Nanobody design against a Planctomycetota response regulator domain

The target is a response regulatory domain-containing protein from Planctomycetota, and the sequence used may be just one domain of it.

Target sequence: MAIRIIVAEDHTLIRETLSKFLQQEEDLEVVGQAADGDAAMELTEQLQPDVVLMDVSMPPVLSGLEATRWICRTWPQVKVIALSMYANKPYVTEMLKAGARGYVLKDADFDELLSAIRTVAEGKTYVSSAVNVGAANGG

The site combines a largely hydrophobic helical surface (L13, I14, T17, L18, F21, F110) with M85 and the stretch from L105 to D109, most of which is a charged loop. All structures and binding outcomes here come from computation, not measurement.

The binder is a 115-residue nanobody. Both chains are numbered sequentially, with no antibody numbering scheme.

Starting nanobody: QVQLQESGGGLVQAGGSLRLSCAVSGITFSRAIMYWYRQAPGKQRELVAIIYNGGLTGYADSAKGRFTISRDNTKNTVYLQMDNLKPEDTAVYYCNAENSGGSYWGQGTQVTVSS

Modelled complex:
Amino acid sequence: MAIRIIVAEDHTLIRETLSKFLQQEEDLEVVGQAADGDAAMELTEQLQPDVVLMDVSMPPVLSGLEATRWICRTWPQVKVIALSMYANKPYVTEMLKAGARGYVLKDADFDELLSAIRTVAEGKTYVSSAVNVGAANGG
Amino acid sequence: QVQLQESGGGLVQAGGSLRLSCAVSGITFSRAIMYWYRQAPGKQRELVAIIYNGGLTGYADSAKGRFTISRDNTKNTVYLQMDNLKPEDTAVYYCNAENSGGSYWGQGTQVTVSS
């Protein structure tokens, strides 16, 4: 019944902090933590989560984008939410083209992150209001 | 024009306390994620504490129970309260702010803990 989540973030303190916050919600369960895109893909295969929170800035460069593309192509039922500091349309468009169903700015409040997770788990698309995206639904 | 200015460092005896401050200008502070890092001689810089714009905090194992990060959005300032200081806490402490526009660093403040 809980939404099963993998948190993919290269910095251990940040990854653990986000995971603990998400675990406070009764309808959310962090089932895995990944330090890079390769680990995110491997854990997704093993655990088959509902949602992957993908920090798009994980090294190596483009690791998050490549992992998103692979996960979404390989396991369409798994929903990826991009966590990003980038609000610019090209970055948002590339992640959505890769298959991400959510795009949340890392400086958004946590209520927005929770709403994004629940929205995406229901099969809808969520993009932070501060991001100017014209094409998420055929636009 | 983004500026981060640390203060509050210095020499303190083991067991003592220091409070670091970091005044931030040139960005919308209430939307910034704030970090404290430290770098001891010969070691890699390490993240010590984080405080999100919504107030959620996290700490490195070496800091838990002794250090407290806090922020005052009306003063555009983040703090690191360091209690029960140990010689291994000796390092340059750096303030870091992150938002959608980038990542910004202060110049650092020296903390030296003597036995």
């Amino acid at each position: 019944m809980a939404i099963r989540i993998i948190v993919a973030e290269d910095h251990t303190l940040i990854r653990e902090t986000l995971s603990k916050f998400l675990q406070q919600e009764e309808d959310l369960e962090v089932v895995g933590q990944a330090a890079d895109g390769d680990a995110a893909m491997e854990l997704t295969e093993q655990l088959q989560p509902d949602v992957v929170l993908m920090d798009v800035s994980m090294p190596p460069v483009l690791s998050g984008l490549e992992a998103t593309r692979w996960i979404c192509r390989t396991w369409p039922q798994v929903k990826v939410i991009a966590l990003s500091m980038y609000a610019n349309k090209p970055y948002v468009t590339e992640m959505l083209k890769a298959g991400a169903r959510g795009y949340v700015l890392k400086d958004a409040d946590f209520d927005e992150l929770l709403s994004a997770i629940r929205t995406v788990a229901e099969g809808k698309t969520y993009v932070s209001s501060a991001v100017n995206v014209g094409a998420a639904n055929g636009g | 024009q983004v500026q981060l200015q640390e203060s509050g460092g210095g020499l303190v005896q083991a067991g003592g306390s220091l409070r670091l401050s970091c005044a931030v200008s040139g960005i919308t502070f209430s939307r910034a994620i704030m970090y404290w890092y430290r770098q001891a001689p010969g070691k890699q810089r390490e993240l010590v504490a984080i405080i999100y714009n919504g107030g959620l905090t996290g700490y490195a194992d070496s800091a838990k129970g002794r250090f407290t990060i806090s922020r005052d959005n009306t003063k555009n300032t983040v703090y690191l309260q360091m209690d029960n200081l140990k010689p291994e806490d000796t390092a340059v402490y750096y303030c870091n702010a992150e938002n959608s526009g980038g990542s910004y660093w202060g110049q650092g403040t020296q903390v030296t803990v003597s036995s």

Each mutant is built on and compared with the template, the best design so far. Substitutions are always in the nanobody.

1. How does I33W in CDR1 fare together with I50W and Y52F in CDR2? Result: The mutant underperforms by a wide margin in silico and has no reliable pose. In the template, I33 rests on target K106, I50 on L13, and Y52 on L18 and F110. Two tryptophans may overcrowd these close contacts, though no substitution is tested alone.

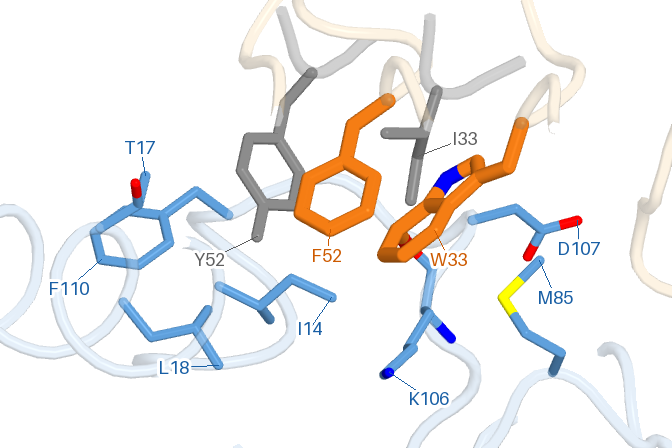
I33W and Y52F near target L18, K106 and F110, with old side chains in gray, new ones in orange and target residues in blue. The close-ups each come from a single predicted structure, whose polar contacts are dashed; the description keeps to bonds found in a majority of the models.

2. What happens with I50F and G58R, both in CDR2? Result: The pair badly underperforms in silico. Template I50 packs against target L13, while G58 only grazes L13 and T17. The mutant cannot be placed with confidence, perhaps because both substitutions add bulk against the same helix.

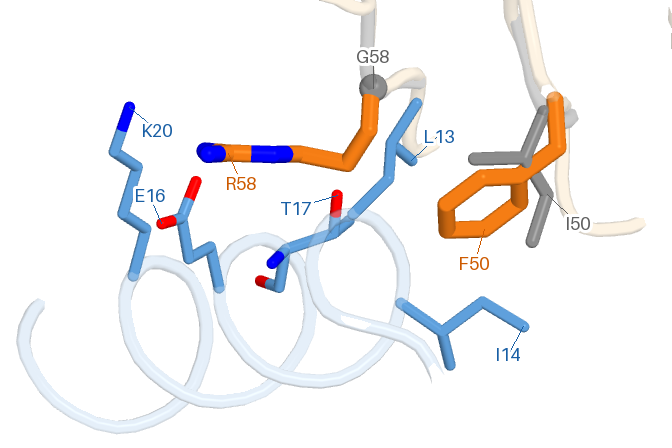
I50F and G58R overlaid on the template's pose, near target L13, I14 and T17.

3. What does Y59H in CDR2 do? Result: It outperforms the template in silico and takes its place. Tyrosine and the smaller histidine both just brush target L13, so the contacts do not explain the gain.

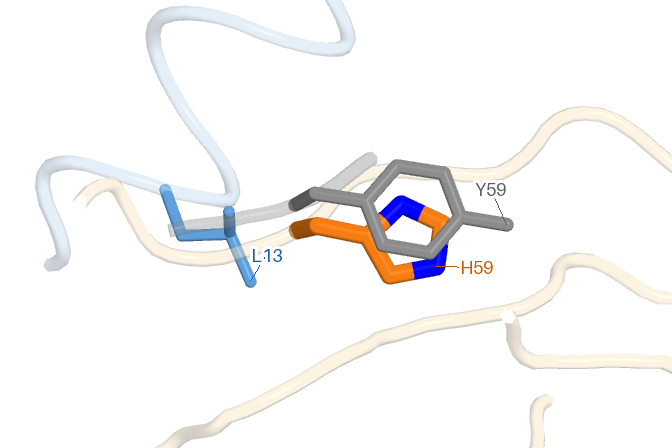
Y59H beside target L13.

4. And Y35F in CDR1? Result: In silico, it underperforms severely, with no dependable pose. Y35 makes only slight contact with target I14 in this template. Since phenylalanine lacks just the hydroxyl, that group seems to matter, possibly in supporting the nanobody's own structure.

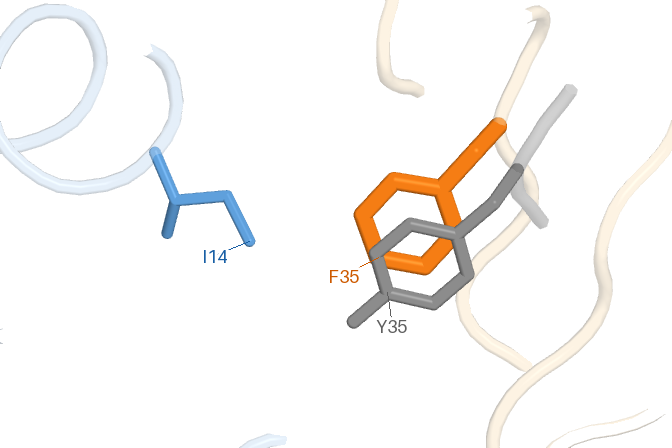
Y35F beside target I14.

5. How do I50W and Y52L in CDR2 combine with S100Y in CDR3? Result: Together they underperform heavily in silico. Template I50 lies against target L13, Y52 covers T17, L18 and F110, and the backbone of S100 hydrogen-bonds to D107. No trustworthy pose remains. An oversized residue at 50 is again a suspect, but so are the ring lost at 52 and the ring added at 100.

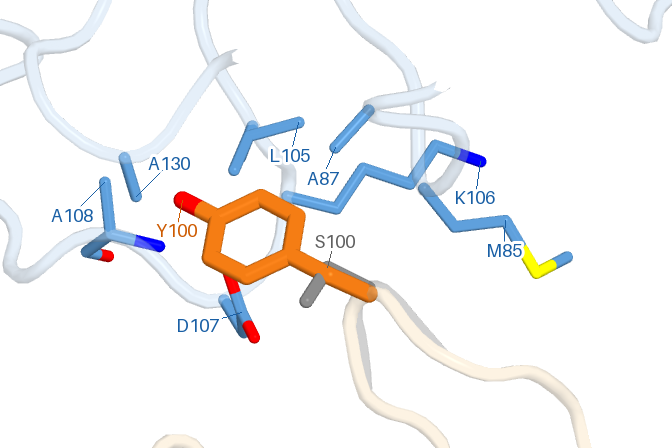
S100Y overlaid on the template's pose, near target M85, L105 and D107.

6. What about R31F, I33T and Y35F, all in CDR1? Result: This mutant greatly underperforms in silico and docks with little certainty. Template R31 skims target D107 and A108, I33 packs against K106 and D107, and Y35 grazes I14. Y35F alone produces a similar drop, so little can be concluded about the other two.

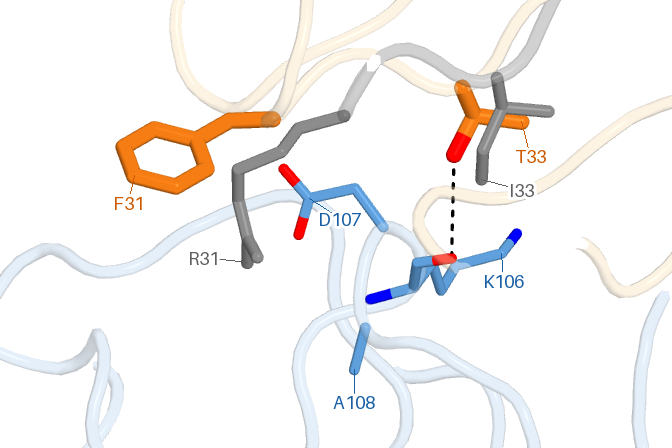
I33T and R31F near target K106, D107 and A108.

7. How does Y35L in CDR1 do alongside N99T and S100N in CDR3? Result: The trio underperforms sharply in silico, leaving the pose uncertain. Besides Y35's light touch on target I14, the template engages D107 through packing by N99 and the backbone of S100. Losing the tyrosine may be enough, though the CDR3 substitutions could also disturb the approach to D107.

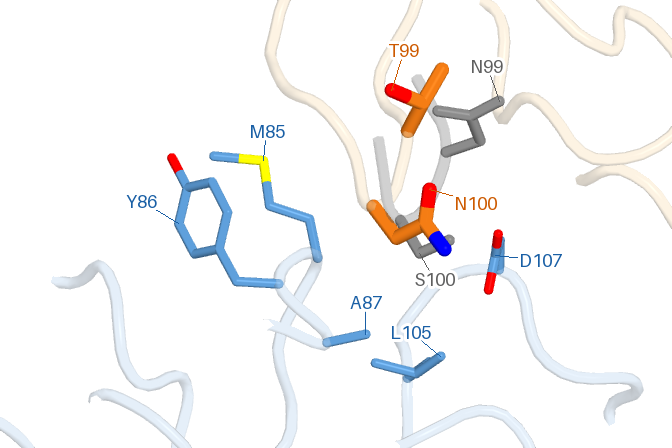
S100N and N99T near target M85, L105 and D107.

8. What if Y35F is paired with T57N in CDR2? Result: The mutant underperforms in silico, plainly but not drastically. F35 packs against target I14 more closely than tyrosine does, and N57 adds a faint contact with K20 to threonine's faint one with T17. However, nanobody E98 loses its packing on M85, which may outweigh the closer fit at I14.

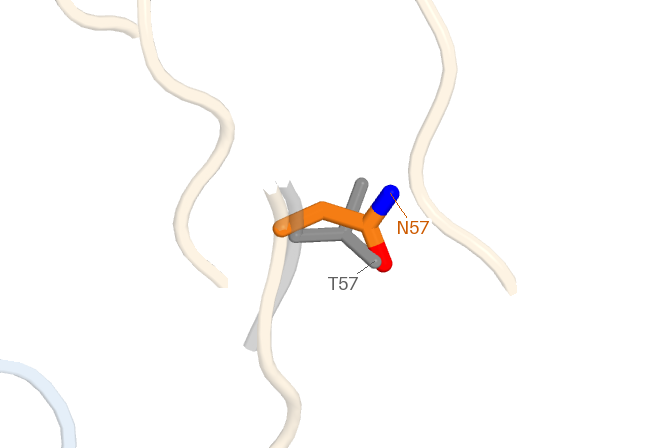
T57N, with no target residue near enough to be drawn.

9. What comes of Y52F, L56P and H59V, all in CDR2? Result: The combination outperforms the template in silico and is carried forward. F52 keeps target T17 and L18 but gives up F110, P56 keeps F21 and F110 but gives up T17, and V59, like histidine, only grazes L13. Meanwhile nanobody I50 gains packing on T17, and N53 on A108 and D109. Proline restricts the backbone and may help seat the loop, but the gain belongs to the three as a set.

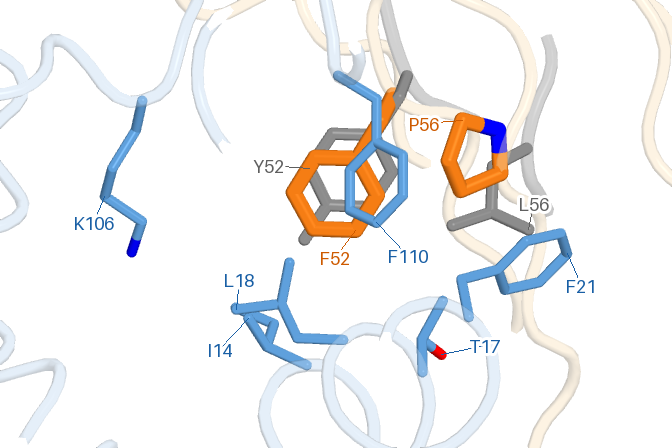
Y52F and L56P near target T17, L18, F21 and F110.

10. How does Y35F fare with P56S in CDR2? Result: It underperforms markedly in silico, and no convincing pose emerges. Small, polar serine is probably a poor match for target F21 and F110, where proline packs. Yet Y35F, next to I14, is already costly alone in an earlier template, so the blame cannot be divided.

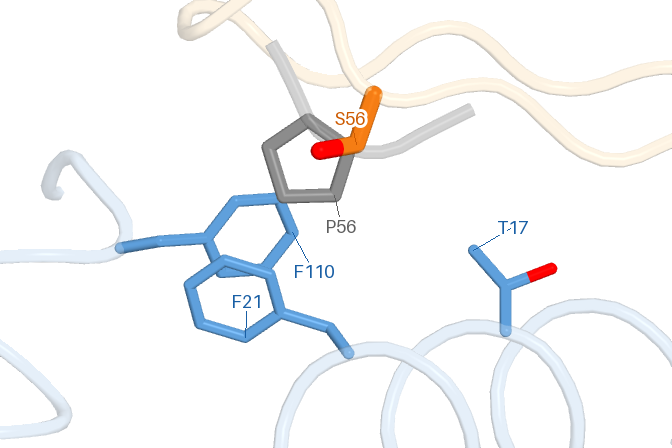
P56S near target T17, F21 and F110.

11. What is the effect of R31T in CDR1 with S100T in CDR3? Result: This pair outperforms in silico and becomes the template. T31, like arginine, is barely in reach of target D107. T100 keeps the backbone hydrogen bond to D107 and adds packing on L105, presumably through its extra methyl group. That contact is a plausible source of the gain, although R31T may contribute.

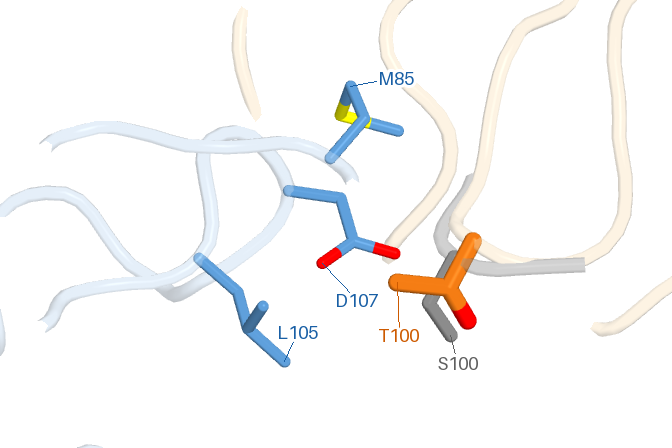
S100T near target M85, L105 and D107.

12. What does E98W in CDR3 do? Result: On its own, it underperforms by a large margin in silico. Template E98 packs against target M85, whereas the mutant has no credible pose. Tryptophan might seem a good partner for methionine, but its rigid rings may not fit, or the lost negative charge may matter.

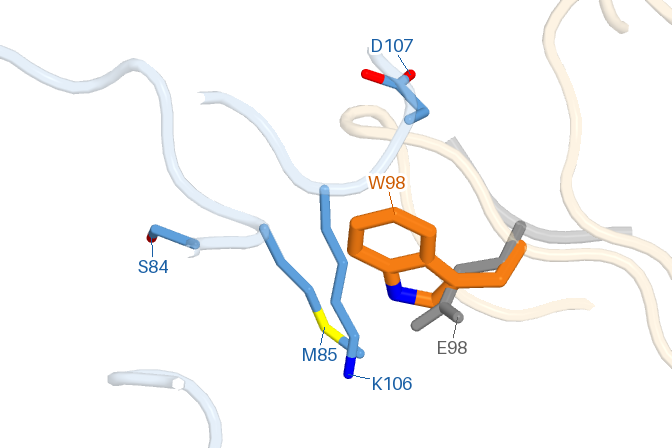
E98W near target M85, K106 and D107.

13. How about I33V in CDR1 with I50R and N53W in CDR2? Result: The mutant strongly underperforms in silico and cannot be docked reliably. Template I33 packs on target K106 and D107, and I50 on L13, I14 and T17. N53 hydrogen-bonds to the backbone of D107, rests on A108 and D109, and shares a backbone-to-backbone hydrogen bond with F110. A charge on the hydrophobic patch or a large ring in this polar niche could each be responsible.

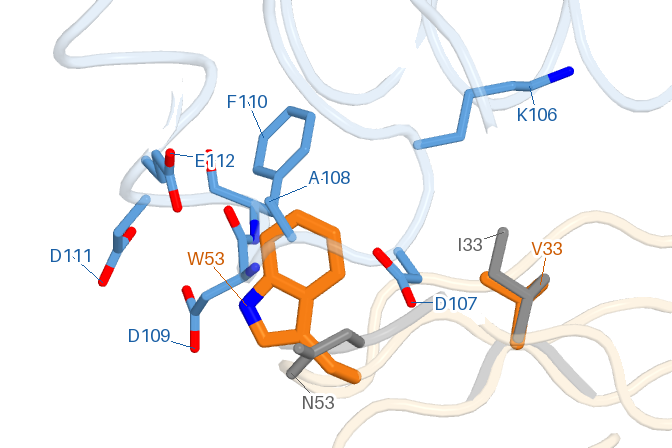
N53W and I33V overlaid on the template's pose, near target K106, D107, D109 and F110.

14. What do P56R and G58L in CDR2 bring? Result: In silico, they underperform substantially, without a well-defined pose. Arginine replaces proline's compact contact with target F21 and F110 with a long, charged side chain. Leucine may also lack room where glycine skims L13 and T17.

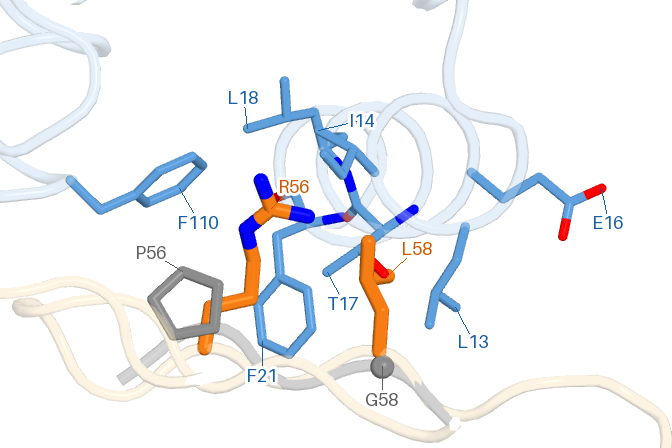
P56R and G58L overlaid on the template's pose, near target L13, T17, F21 and F110.

15. And P56I by itself? Result: It underperforms the template by far in silico. Isoleucine still packs on target F21 and F110, and framework L47 gains contact with I14. But nanobody I50 loses T17, and N53 loses A108 and D109, the very contacts that arrived with mutant 9. This suggests that proline shapes the loop in a way that hydrophobicity alone cannot.

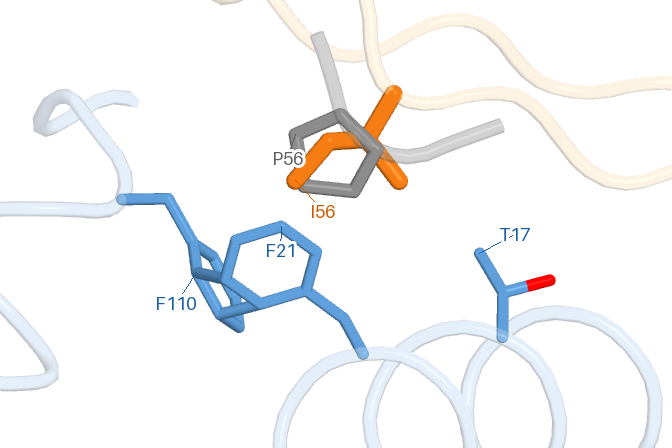
P56I near target T17, F21 and F110.

16. How do G54D, P56Y and V59I perform in CDR2? Result: The set underperforms steeply in silico, with its pose unresolved. Template G54 sits at the edge of target D109 and F110, P56 packs on F21 and F110, and V59 brushes L13. Aspartate at 54 could be repelled by D109, and tyrosine at 56 gives up proline's backbone constraint, but neither effect is isolated.

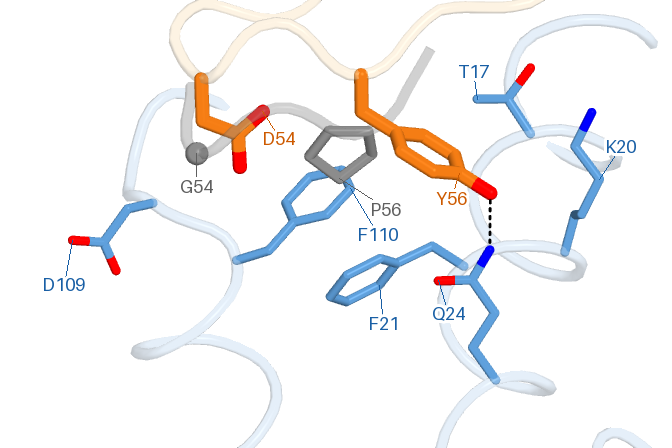
P56Y and G54D near target F21, D109 and F110.

17. What follows from F52M and G54S in CDR2? Result: These underperform dramatically in silico and yield no secure pose. Flexible methionine may cover target T17 and L18 less well than phenylalanine's ring. Alternatively, the loop may need glycine's backbone freedom as it passes D109 and F110.

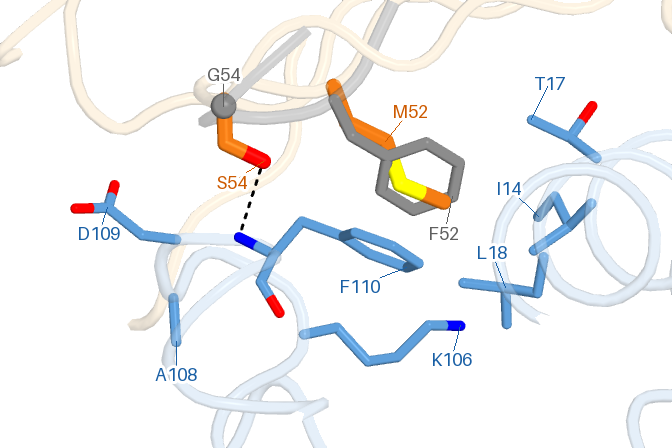
F52M and G54S near target T17, L18, D109 and F110.

The best design overall is mutant 11, which carries R31T, Y52F, L56P, Y59V and S100T relative to the start. It far outperforms the starting nanobody in silico, and its interface is predicted with confidence.

Final nanobody: QVQLQESGGGLVQAGGSLRLSCAVSGITFSTAIMYWYRQAPGKQRELVAIIFNGGPTGVADSAKGRFTISRDNTKNTVYLQMDNLKPEDTAVYYCNAENTGGSYWGQGTQVTVSS

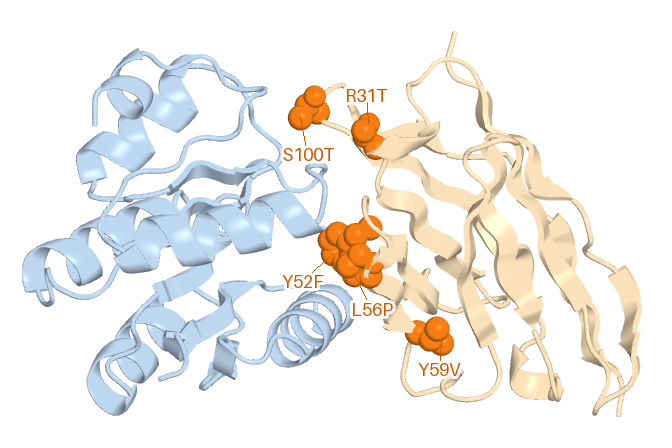
The final complex, with the target in pale blue, the nanobody in pale orange and side chains that differ from the start as orange spheres.

What does this target want from a binder? On the helical surface, the predictions favor closely fitted hydrophobic side chains, mostly from CDR2: isoleucine at 50 for target L13, I14 and T17, an aromatic ring at 52 for T17 and L18, and proline at 56 for F21 and F110. Framework L47 adds packing on L13, and the backbone of T57 hydrogen-bonds to K20.

Along the target's loop, they favor modestly sized side chains and hydrogen bonds involving the backbone. Nanobody N53 spans D107 to F110, I33 rests on K106 and D107, and T100 reaches both L105 and D107. Nearby, E98 packs on M85.

The predictions disfavor tryptophan at 98, isoleucine at 56 and the loss of Y35, despite that tyrosine's slight contact. Bulk or charge at 50 and replacement of G54 or G58 also look unfavorable, though these are tested only in combinations. Positions 31 and 59 are more tolerant. One possible weakness remains untested: framework D61 sits close to the like-charged target E16.